Mutating a nanobody against a helix-turn-helix regulator

The target is a helix-turn-helix transcriptional regulator from Pseudomonadota, possibly just one domain of the protein.

Target sequence: NVMSDKKEQPPKLTFGKHLARLRDIAGLTLRQVEEATGKDVSNAYLSQLENDKIAKPSPNVLHVLAGLYKTSYEDLMDRAGYLSAENARKAATFAVGDLTP

Starting nanobody, numbered sequentially rather than by an antibody scheme: QVQLVESGGGLVQAGDSLTLSCAASGRTDSLWNMGWFRQHPGKEREFVASIFLPLGRTYYADSVKGRFTISRDDVKNMVYLQMNSLKPEDTAVYYCAAAPKFIRDFGPEEYDYWGQGTQVTVSS

Modelled complex:
Amino acid sequence: NVMSDKKEQPPKLTFGKHLARLRDIAGLTLRQVEEATGKDVSNAYLSQLENDKIAKPSPNVLHVLAGLYKTSYEDLMDRAGYLSAENARKAATFAVGDLTP
Amino acid sequence: QVQLVESGGGLVQAGDSLTLSCAASGRTDSLWNMGWFRQHPGKEREFVASIFLPLGRTYYADSVKGRFTISRDDVKNMVYLQMNSLKPEDTAVYYCAAAPKFIRDFGPEEYDYWGQGTQVTVSS
Repeated sequence: NVMSDKKEQPPKLTFGKHLARLRDIAGLTLRQVEEATGKDVSNAYLSQLENDKIAKPSPNVLHVLAGLYKTSYEDLMDRAGYLSAENARKAATFAVGDLTP
Repeated sequence: QVQLVESGGGLVQAGDSLTLSCAASGRTDSLWNMGWFRQHPGKEREFVASIFLPLGRTYYADSVKGRFTISRDDVKNMVYLQMNSLKPEDTAVYYCAAAPKFIRDFGPEEYDYWGQGTQVTVSS
């Protein structure tokens, strides 16, 4: 039993593939997302987003999708790269205030 | 697995306002849609209003638009129907309904859970 077994690491999903997984879990097609959001998220935009063709995803769209998919808006914003500076300030604030717990 | 209980029905005069409440219990985190139907004597249940819980979007039958408002309290698992400018033709048994799925039309067949109904009577 000396064969090296390369254990699969957990799949590393791009941001777009993460969104596609959330939509699959929700059981919605691209058109159903457009309909359910009252066209706040178009079928075409979501398709491009899931295929990683949008360099800077709209925060408003991420807010709507977080609500629809029942997931954390903050997590989506972080995964999309929006929270780097705010996270650093927030983390510094928590480190000062969180010294008491 | 979900129970719905309506309250707030009663006898009122034309022009009055009335608020119905629907308390949901059980696996309420599985619900996508909640709404109200009503049934006039001898007729089929008809759609009144619905709310899509993930995004809070609301929908109304034409006959009540502008007079009725559906709302919710997610902490208390309550859905409300504020009925203003009531008319005798609003007299009916009002039912709360819920579905654990996305609904594209608001036929009664789309809803899985129903309350027992509360009577609203509007006199002239």

Every structure and outcome here is a prediction, and none comes from a binding measurement.

The first mutant changes the nanobody's arginine 57 to glutamine, and it scores below the starting design, our initial incumbent. Arg57 sits in CDR2, the second binding loop, and only grazes the target's Ala36, Thr37 and Gly38. With the shorter, uncharged glutamine, the model finds no reliable way to place the nanobody. Such light contacts do little to explain the loss.

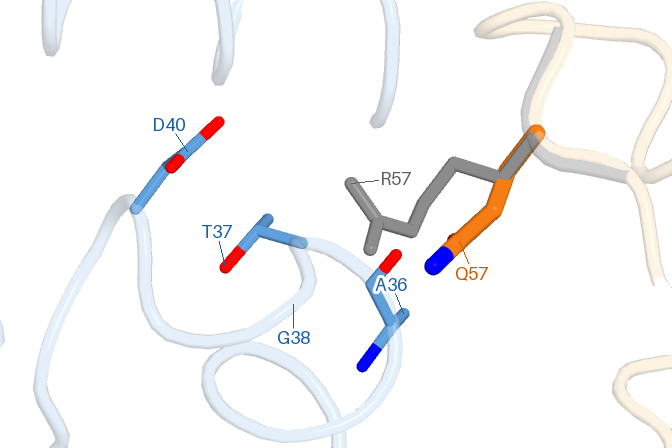
Arginine 57 to glutamine, overlaid on the incumbent's pose near the target's Ala36, Thr37 and Gly38, with the old side chain gray, the new one orange and target residues blue. Here and below, any dashes link polar atoms that lie close in one sampled model; the text counts only contacts that most of the models share.

Changing tryptophan 32 to phenylalanine, leucine 55 to isoleucine and phenylalanine 102 to isoleucine together is computed to be unfavorable. In the incumbent, Trp32 of CDR1 rests on the target's Ala26 and Leu28, Leu55 of CDR2 on Thr37, Val64, Gly67 and Leu68, and Phe102 of CDR3 on Leu28, Gln32, Glu35 and Ala36. The mutant has no dependable pose. All the replacements are hydrophobic, which suggests that size and shape matter too, though no single mutation can be blamed.

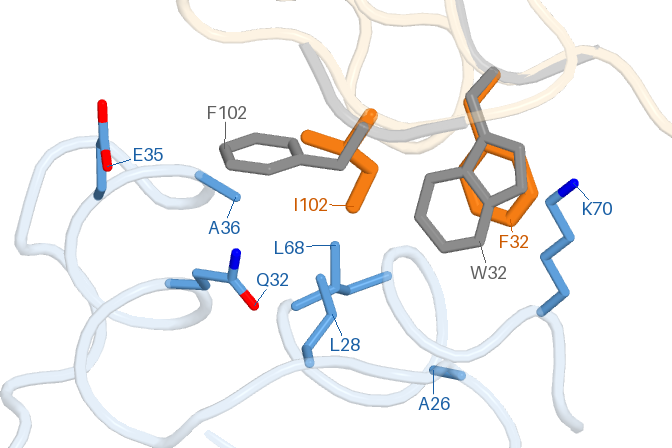
Phenylalanine 102 to isoleucine and tryptophan 32 to phenylalanine, superimposed on the incumbent's pose beside target residues including Ala26, Leu28, Glu35 and Leu68.

Arginine 57 to histidine scores level with the incumbent, so the starting design stays. Where arginine brushes the target's Ala36, Thr37 and Gly38, histidine brushes only Ala36. Since histidine is mostly neutral, a full positive charge seems dispensable here at this stage.

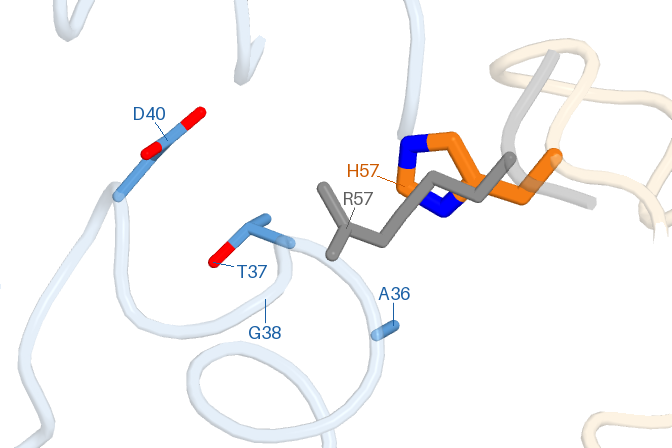
Arginine 57 to histidine, with the target's Ala36, Thr37, Gly38 and Asp40.

Three CDR3 mutations come next, proline 100 to leucine, phenylalanine 102 to tyrosine and arginine 104 to serine, and the mutant is expected to be a stronger binder. Position 100 has no lasting contact with the target before or after. Tyr102 still lies against the target's Leu28, Gln32 and Ala36, and it now hydrogen bonds to Glu35, something phenylalanine's ring cannot do without a hydroxyl. Arg104 only skims Gln32 and Glu35, and serine skims just Glu35. The new bond is a plausible source of the gain, but the mutations are not tested separately. All three carry forward in the new incumbent.

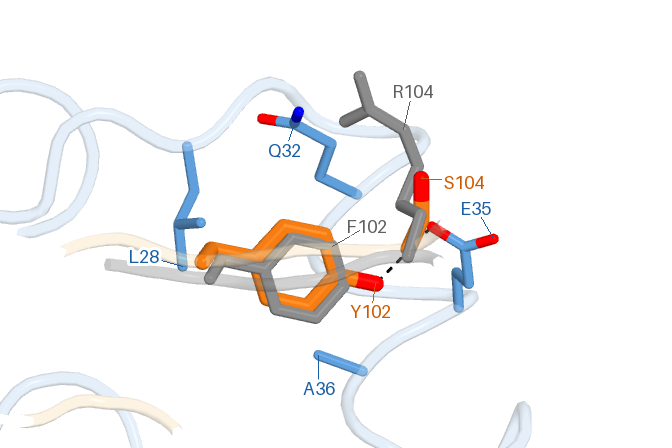
Phenylalanine 102 to tyrosine and arginine 104 to serine, with the target's Leu28, Gln32, Glu35 and Ala36.

In CDR1, aspartate 29 to phenylalanine scores far below the incumbent. Asp29 has only a glancing contact with the target's Lys70, and the mutant cannot be placed with confidence. Losing a negative charge near that lysine could matter, as could a change in loop shape, but the contact alone is too faint to account for so large a drop.

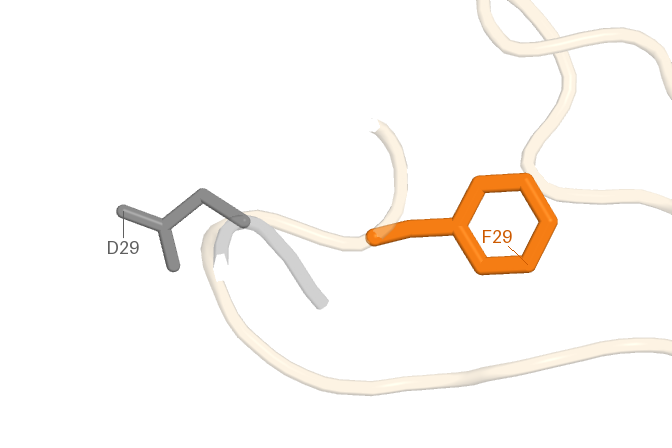
Aspartate 29 to phenylalanine, overlaid on the incumbent's pose, with no target residue near enough to draw.

Phenylalanine 52 to leucine, in CDR2, is computed to be favorable. Phe52 lies against the target's Ala36 and Leu68, while the smaller leucine keeps only Ala36. Elsewhere, though, the nanobody's Trp32 now reaches Leu68 and its Ser104 forms a hydrogen bond with Glu35. Trimming the ring may let neighboring side chains settle more closely onto the target. Leu52 is kept, and this mutant becomes the incumbent.

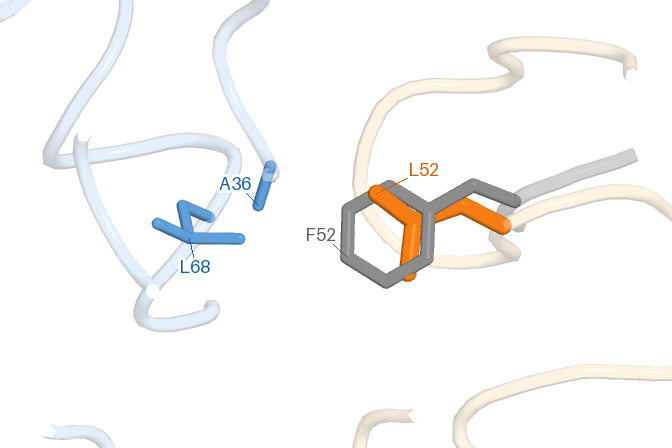
Phenylalanine 52 to leucine, with the target's Ala36 and Leu68.

With arginine 57 changed to serine, the nanobody is expected to be a much weaker binder. In the current incumbent, Arg57 hydrogen bonds to the backbone of the target's Ala36, a firmer role than it had at the start. The serine mutant has no convincing pose. Serine can also donate a hydrogen bond, but it is probably too short to span the gap.

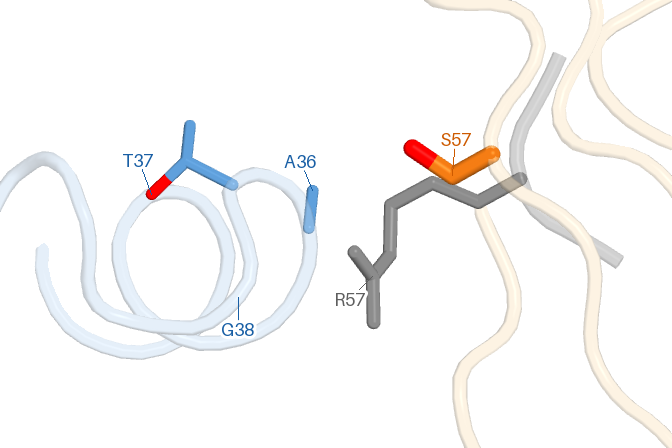
Arginine 57 to serine, with the target's Ala36, Thr37 and Gly38.

Tyrosine 102 to tryptophan is computed to be strongly unfavorable. By now Tyr102 packs against the target's Leu28, Gln32, Glu35 and Ala36, and hydrogen bonds to both Glu35 and the Ala36 backbone. Tryptophan covers the same residues but makes neither bond. Its ring nitrogen is a donor held in a different place from tyrosine's hydroxyl, so the site appears to reward precise polar geometry over extra aromatic surface.

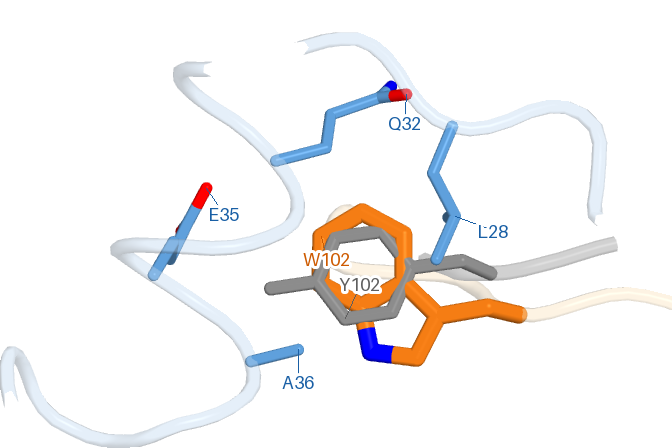
Tyrosine 102 to tryptophan, with the target's Leu28, Gln32, Glu35 and Ala36.

A mutant combining aspartate 29 to glutamate, leucine 52 to aspartate and tyrosine 102 to arginine scores well below the incumbent. Before the change, the backbone of Asp29 hydrogen bonds to the target's Lys70, Leu52 rests on Ala36, and Tyr102 supplies its packing and bonds around Glu35. Afterward, no trustworthy pose remains. Putting charges into two packing positions is a likely cost, even though arginine could in principle pair with Glu35, but the individual effects cannot be separated.

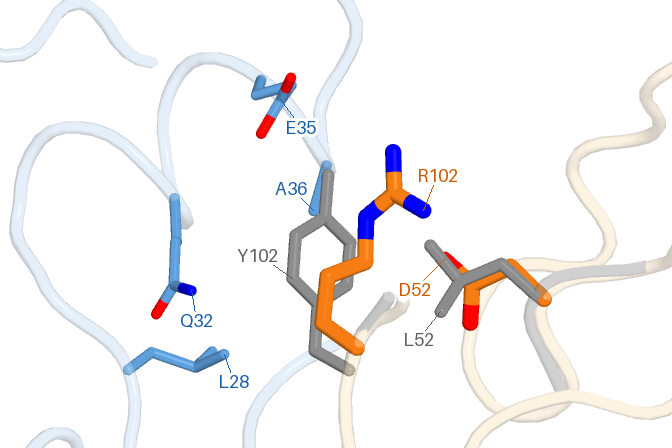
Tyrosine 102 to arginine and leucine 52 to aspartate, set onto the incumbent's pose beside the target's Leu28, Gln32, Glu35 and Ala36.

Serine 104 to leucine gives what is expected to be a far weaker binder. Ser104 sits snugly against the target's Glu35 and hydrogen bonds to it, whereas leucine makes only passing contact with Gln32 and Glu35. A hydrocarbon side chain has nothing to donate to a carboxylate, so the lost bond is a likely cause, perhaps compounded by the added bulk.

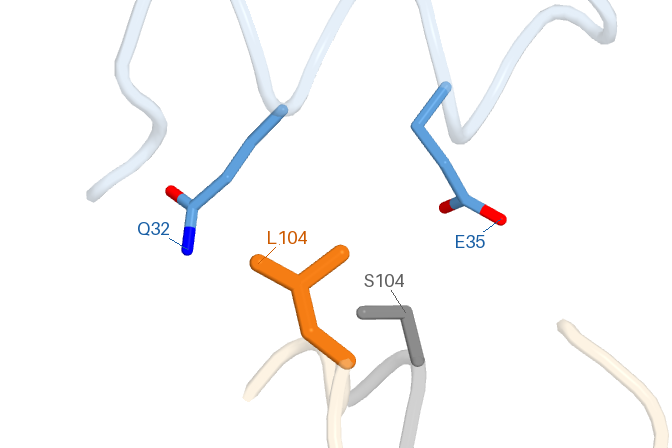
Serine 104 to leucine, with the target's Gln32 and Glu35.

The reverse swap in CDR2, leucine 55 to serine, is computed to be highly unfavorable. Leu55 nestles against the target's Thr37, Gly67 and Leu68, and with serine the model cannot settle on a pose. Glycine has no side chain and leaves room for a partner to lie close to its helix. Leucine presumably fills that space in a way a small polar residue cannot.

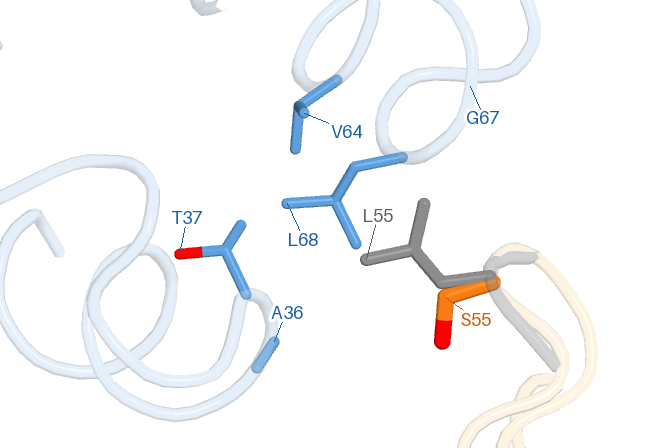
Leucine 55 to serine, overlaid on the incumbent's pose near the target's Ala36, Thr37, Val64, Gly67 and Leu68.

Together, tyrosine 59 to arginine, tyrosine 102 to tryptophan and serine 104 to glutamine score far below the incumbent. Tyr59, in CDR2, only just reaches the target's Ala36, but Tyr102 and Ser104 both hydrogen bond to Glu35. The mutant's placement is uncertain. Trp102 is already very costly alone, so this result says little about Arg59 or Gln104.

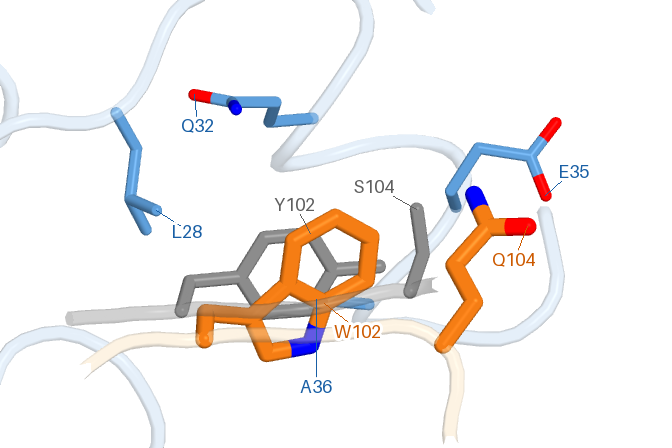
Tyrosine 102 to tryptophan and serine 104 to glutamine, with the target's Leu28, Gln32, Glu35 and Ala36.

Leucine 52 to isoleucine is expected to make a much weaker binder. Both side chains pack against the target's Ala36, and the nanobody's Arg57 even gains a contact with Gly38, so the contacts do not explain the drop. Isoleucine branches closer to the backbone than leucine does, which might disturb the loop or its neighbors.

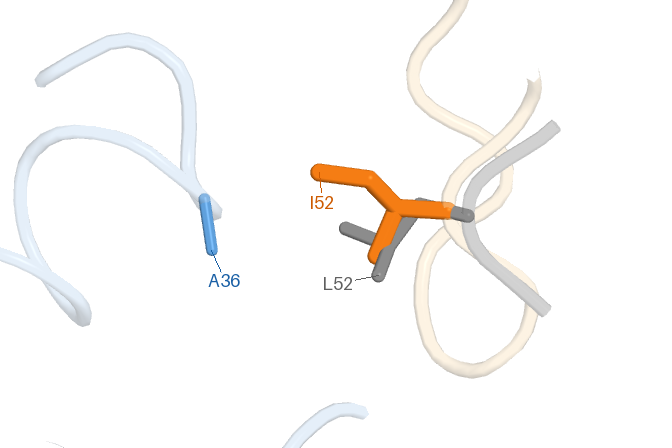
Leucine 52 to isoleucine, with the target's Ala36.

Changing leucine 31 to tyrosine, tryptophan 32 to leucine and arginine 57 to histidine at once is computed to be very unfavorable. In the incumbent, Leu31 of CDR1 lightly touches the target's Lys70, Trp32 spreads over Ala26, Leu28 and Leu68, and Arg57 bonds to the Ala36 backbone. No credible pose emerges for the mutant. Losing the broad tryptophan ring is a natural suspect, but histidine's earlier neutral result does not clear it, since Arg57 had no hydrogen bond to lose then.

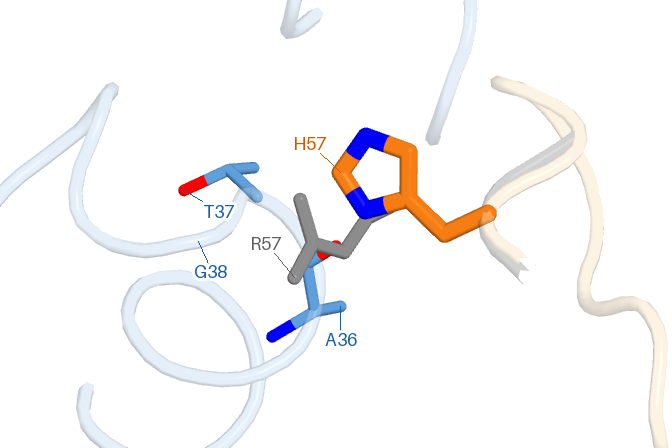
Arginine 57 to histidine, superimposed on the incumbent's pose near the target's Ala36, Thr37 and Gly38.

On its own, tryptophan 32 to phenylalanine scores below the incumbent. The smaller ring keeps the target's Leu68 but lets go of Ala26 and Leu28. The effect also spreads to CDR3, where Tyr102 loses its bond to the Ala36 backbone and Ser104 its bond to Glu35. Tryptophan seems to bridge this hydrophobic patch and, in doing so, to hold the nanobody where those bonds can form.

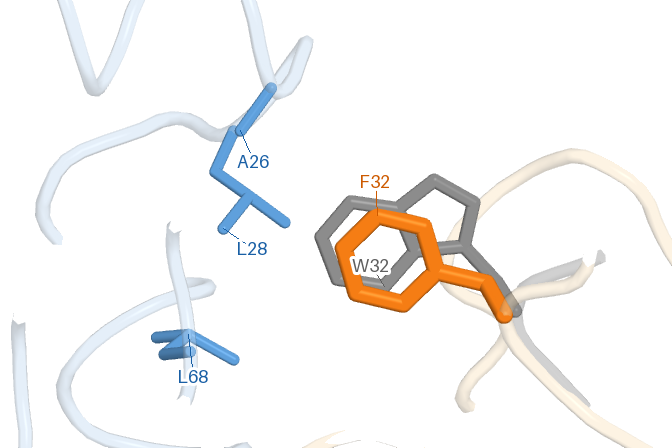
Tryptophan 32 to phenylalanine, with the target's Ala26, Leu28 and Leu68.

Tyrosine 102 to histidine yields a mutant expected to be a far weaker binder. Tyrosine's packing and its bonds to the target's Glu35 and Ala36 give way to a complex with no well-defined pose. Histidine is aromatic and can hydrogen bond, but it is shorter and more polar, and probably can neither cover the same surface nor reach the same partners.

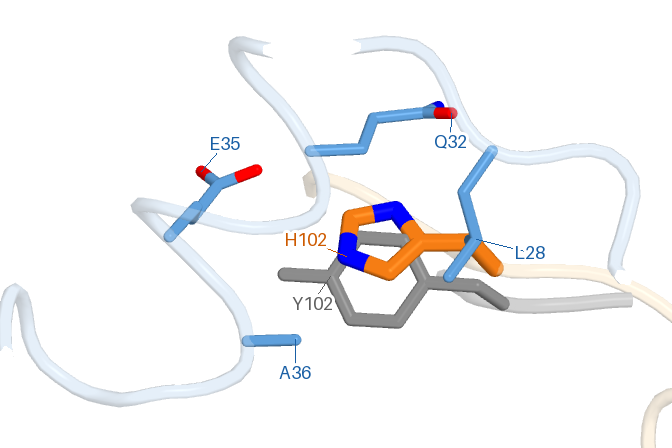
Tyrosine 102 to histidine, set onto the incumbent's pose beside the target's Leu28, Gln32, Glu35 and Ala36.

Shrinking leucine 52 to alanine is computed to be sharply unfavorable. Alanine no longer holds a contact with the target's Ala36 or any other target residue, and the nanobody's Trp32 loses Leu68. With phenylalanine and isoleucine also behind leucine, the position appears to need a particular size and shape, possibly to support Trp32 as well as to touch the target.

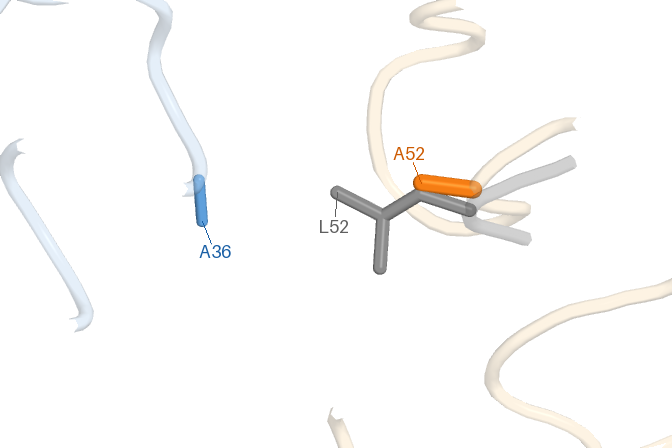
Leucine 52 to alanine, with the target's Ala36.

Asparagine 33 to phenylalanine, in CDR1, scores above the incumbent and is kept. Neither side chain stays in contact with the target, so the contacts offer no explanation. The ring might steady the loop carrying the adjacent Trp32, but that is conjecture.

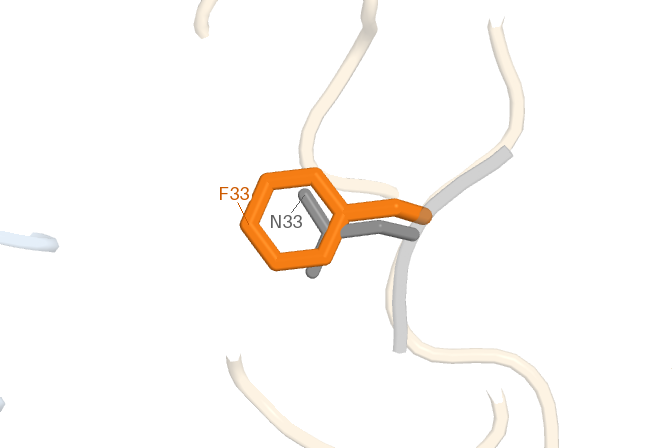
Asparagine 33 to phenylalanine, with no target residue close enough to be shown.

This last mutant is the best design overall. It carries Phe33, Leu52, Leu100, Tyr102 and Ser104, has a confidently modelled interface, and is expected to be a much stronger binder than the starting nanobody.

Final sequence: QVQLVESGGGLVQAGDSLTLSCAASGRTDSLWFMGWFRQHPGKEREFVASILLPLGRTYYADSVKGRFTISRDDVKNMVYLQMNSLKPEDTAVYYCAAALKYISDFGPEEYDYWGQGTQVTVSS

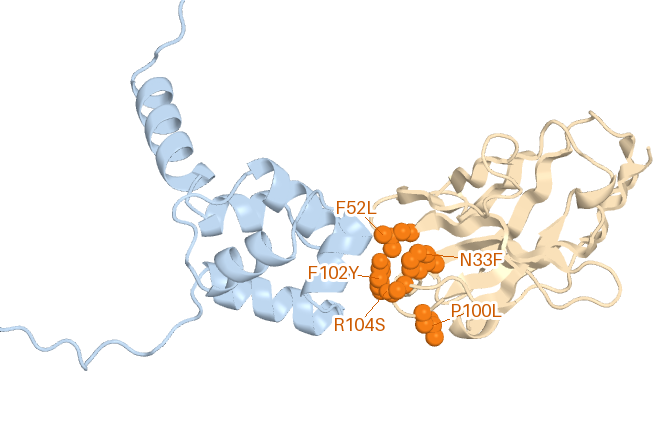
The whole final complex, with the target pale blue, the nanobody pale orange and the side chains that differ from the start as orange spheres.

For this target, the predictions favor well-fitted hydrophobic packing alongside precisely placed hydrogen bonds. The packing comes from a broad tryptophan at nanobody position 32, spanning the target's Ala26, Leu28 and Leu68, a leucine at 52 against Ala36, and a leucine at 55 against Thr37, Gly67 and Leu68. The nanobody's Pro54, never mutated, adds contact with Leu68 and Lys70.

The hydrogen bonds converge on the target's helical Glu35 and Ala36. There the predictions favor tyrosine at nanobody position 102, which both packs and bonds, a small hydroxyl side chain at 104 for Glu35, and a long donor such as arginine at 57 for the Ala36 backbone. Phenylalanine at 33 is also favored, without any steady target contact.

The changes to avoid, according to these predictions, are a smaller ring at 32, a bulky aromatic at 29, serine at 55 or 57, glutamine at 57, and leucine at 104. Even close relatives deserve caution, since isoleucine at 52 and tryptophan or histidine at 102 all score far below the residues they replace.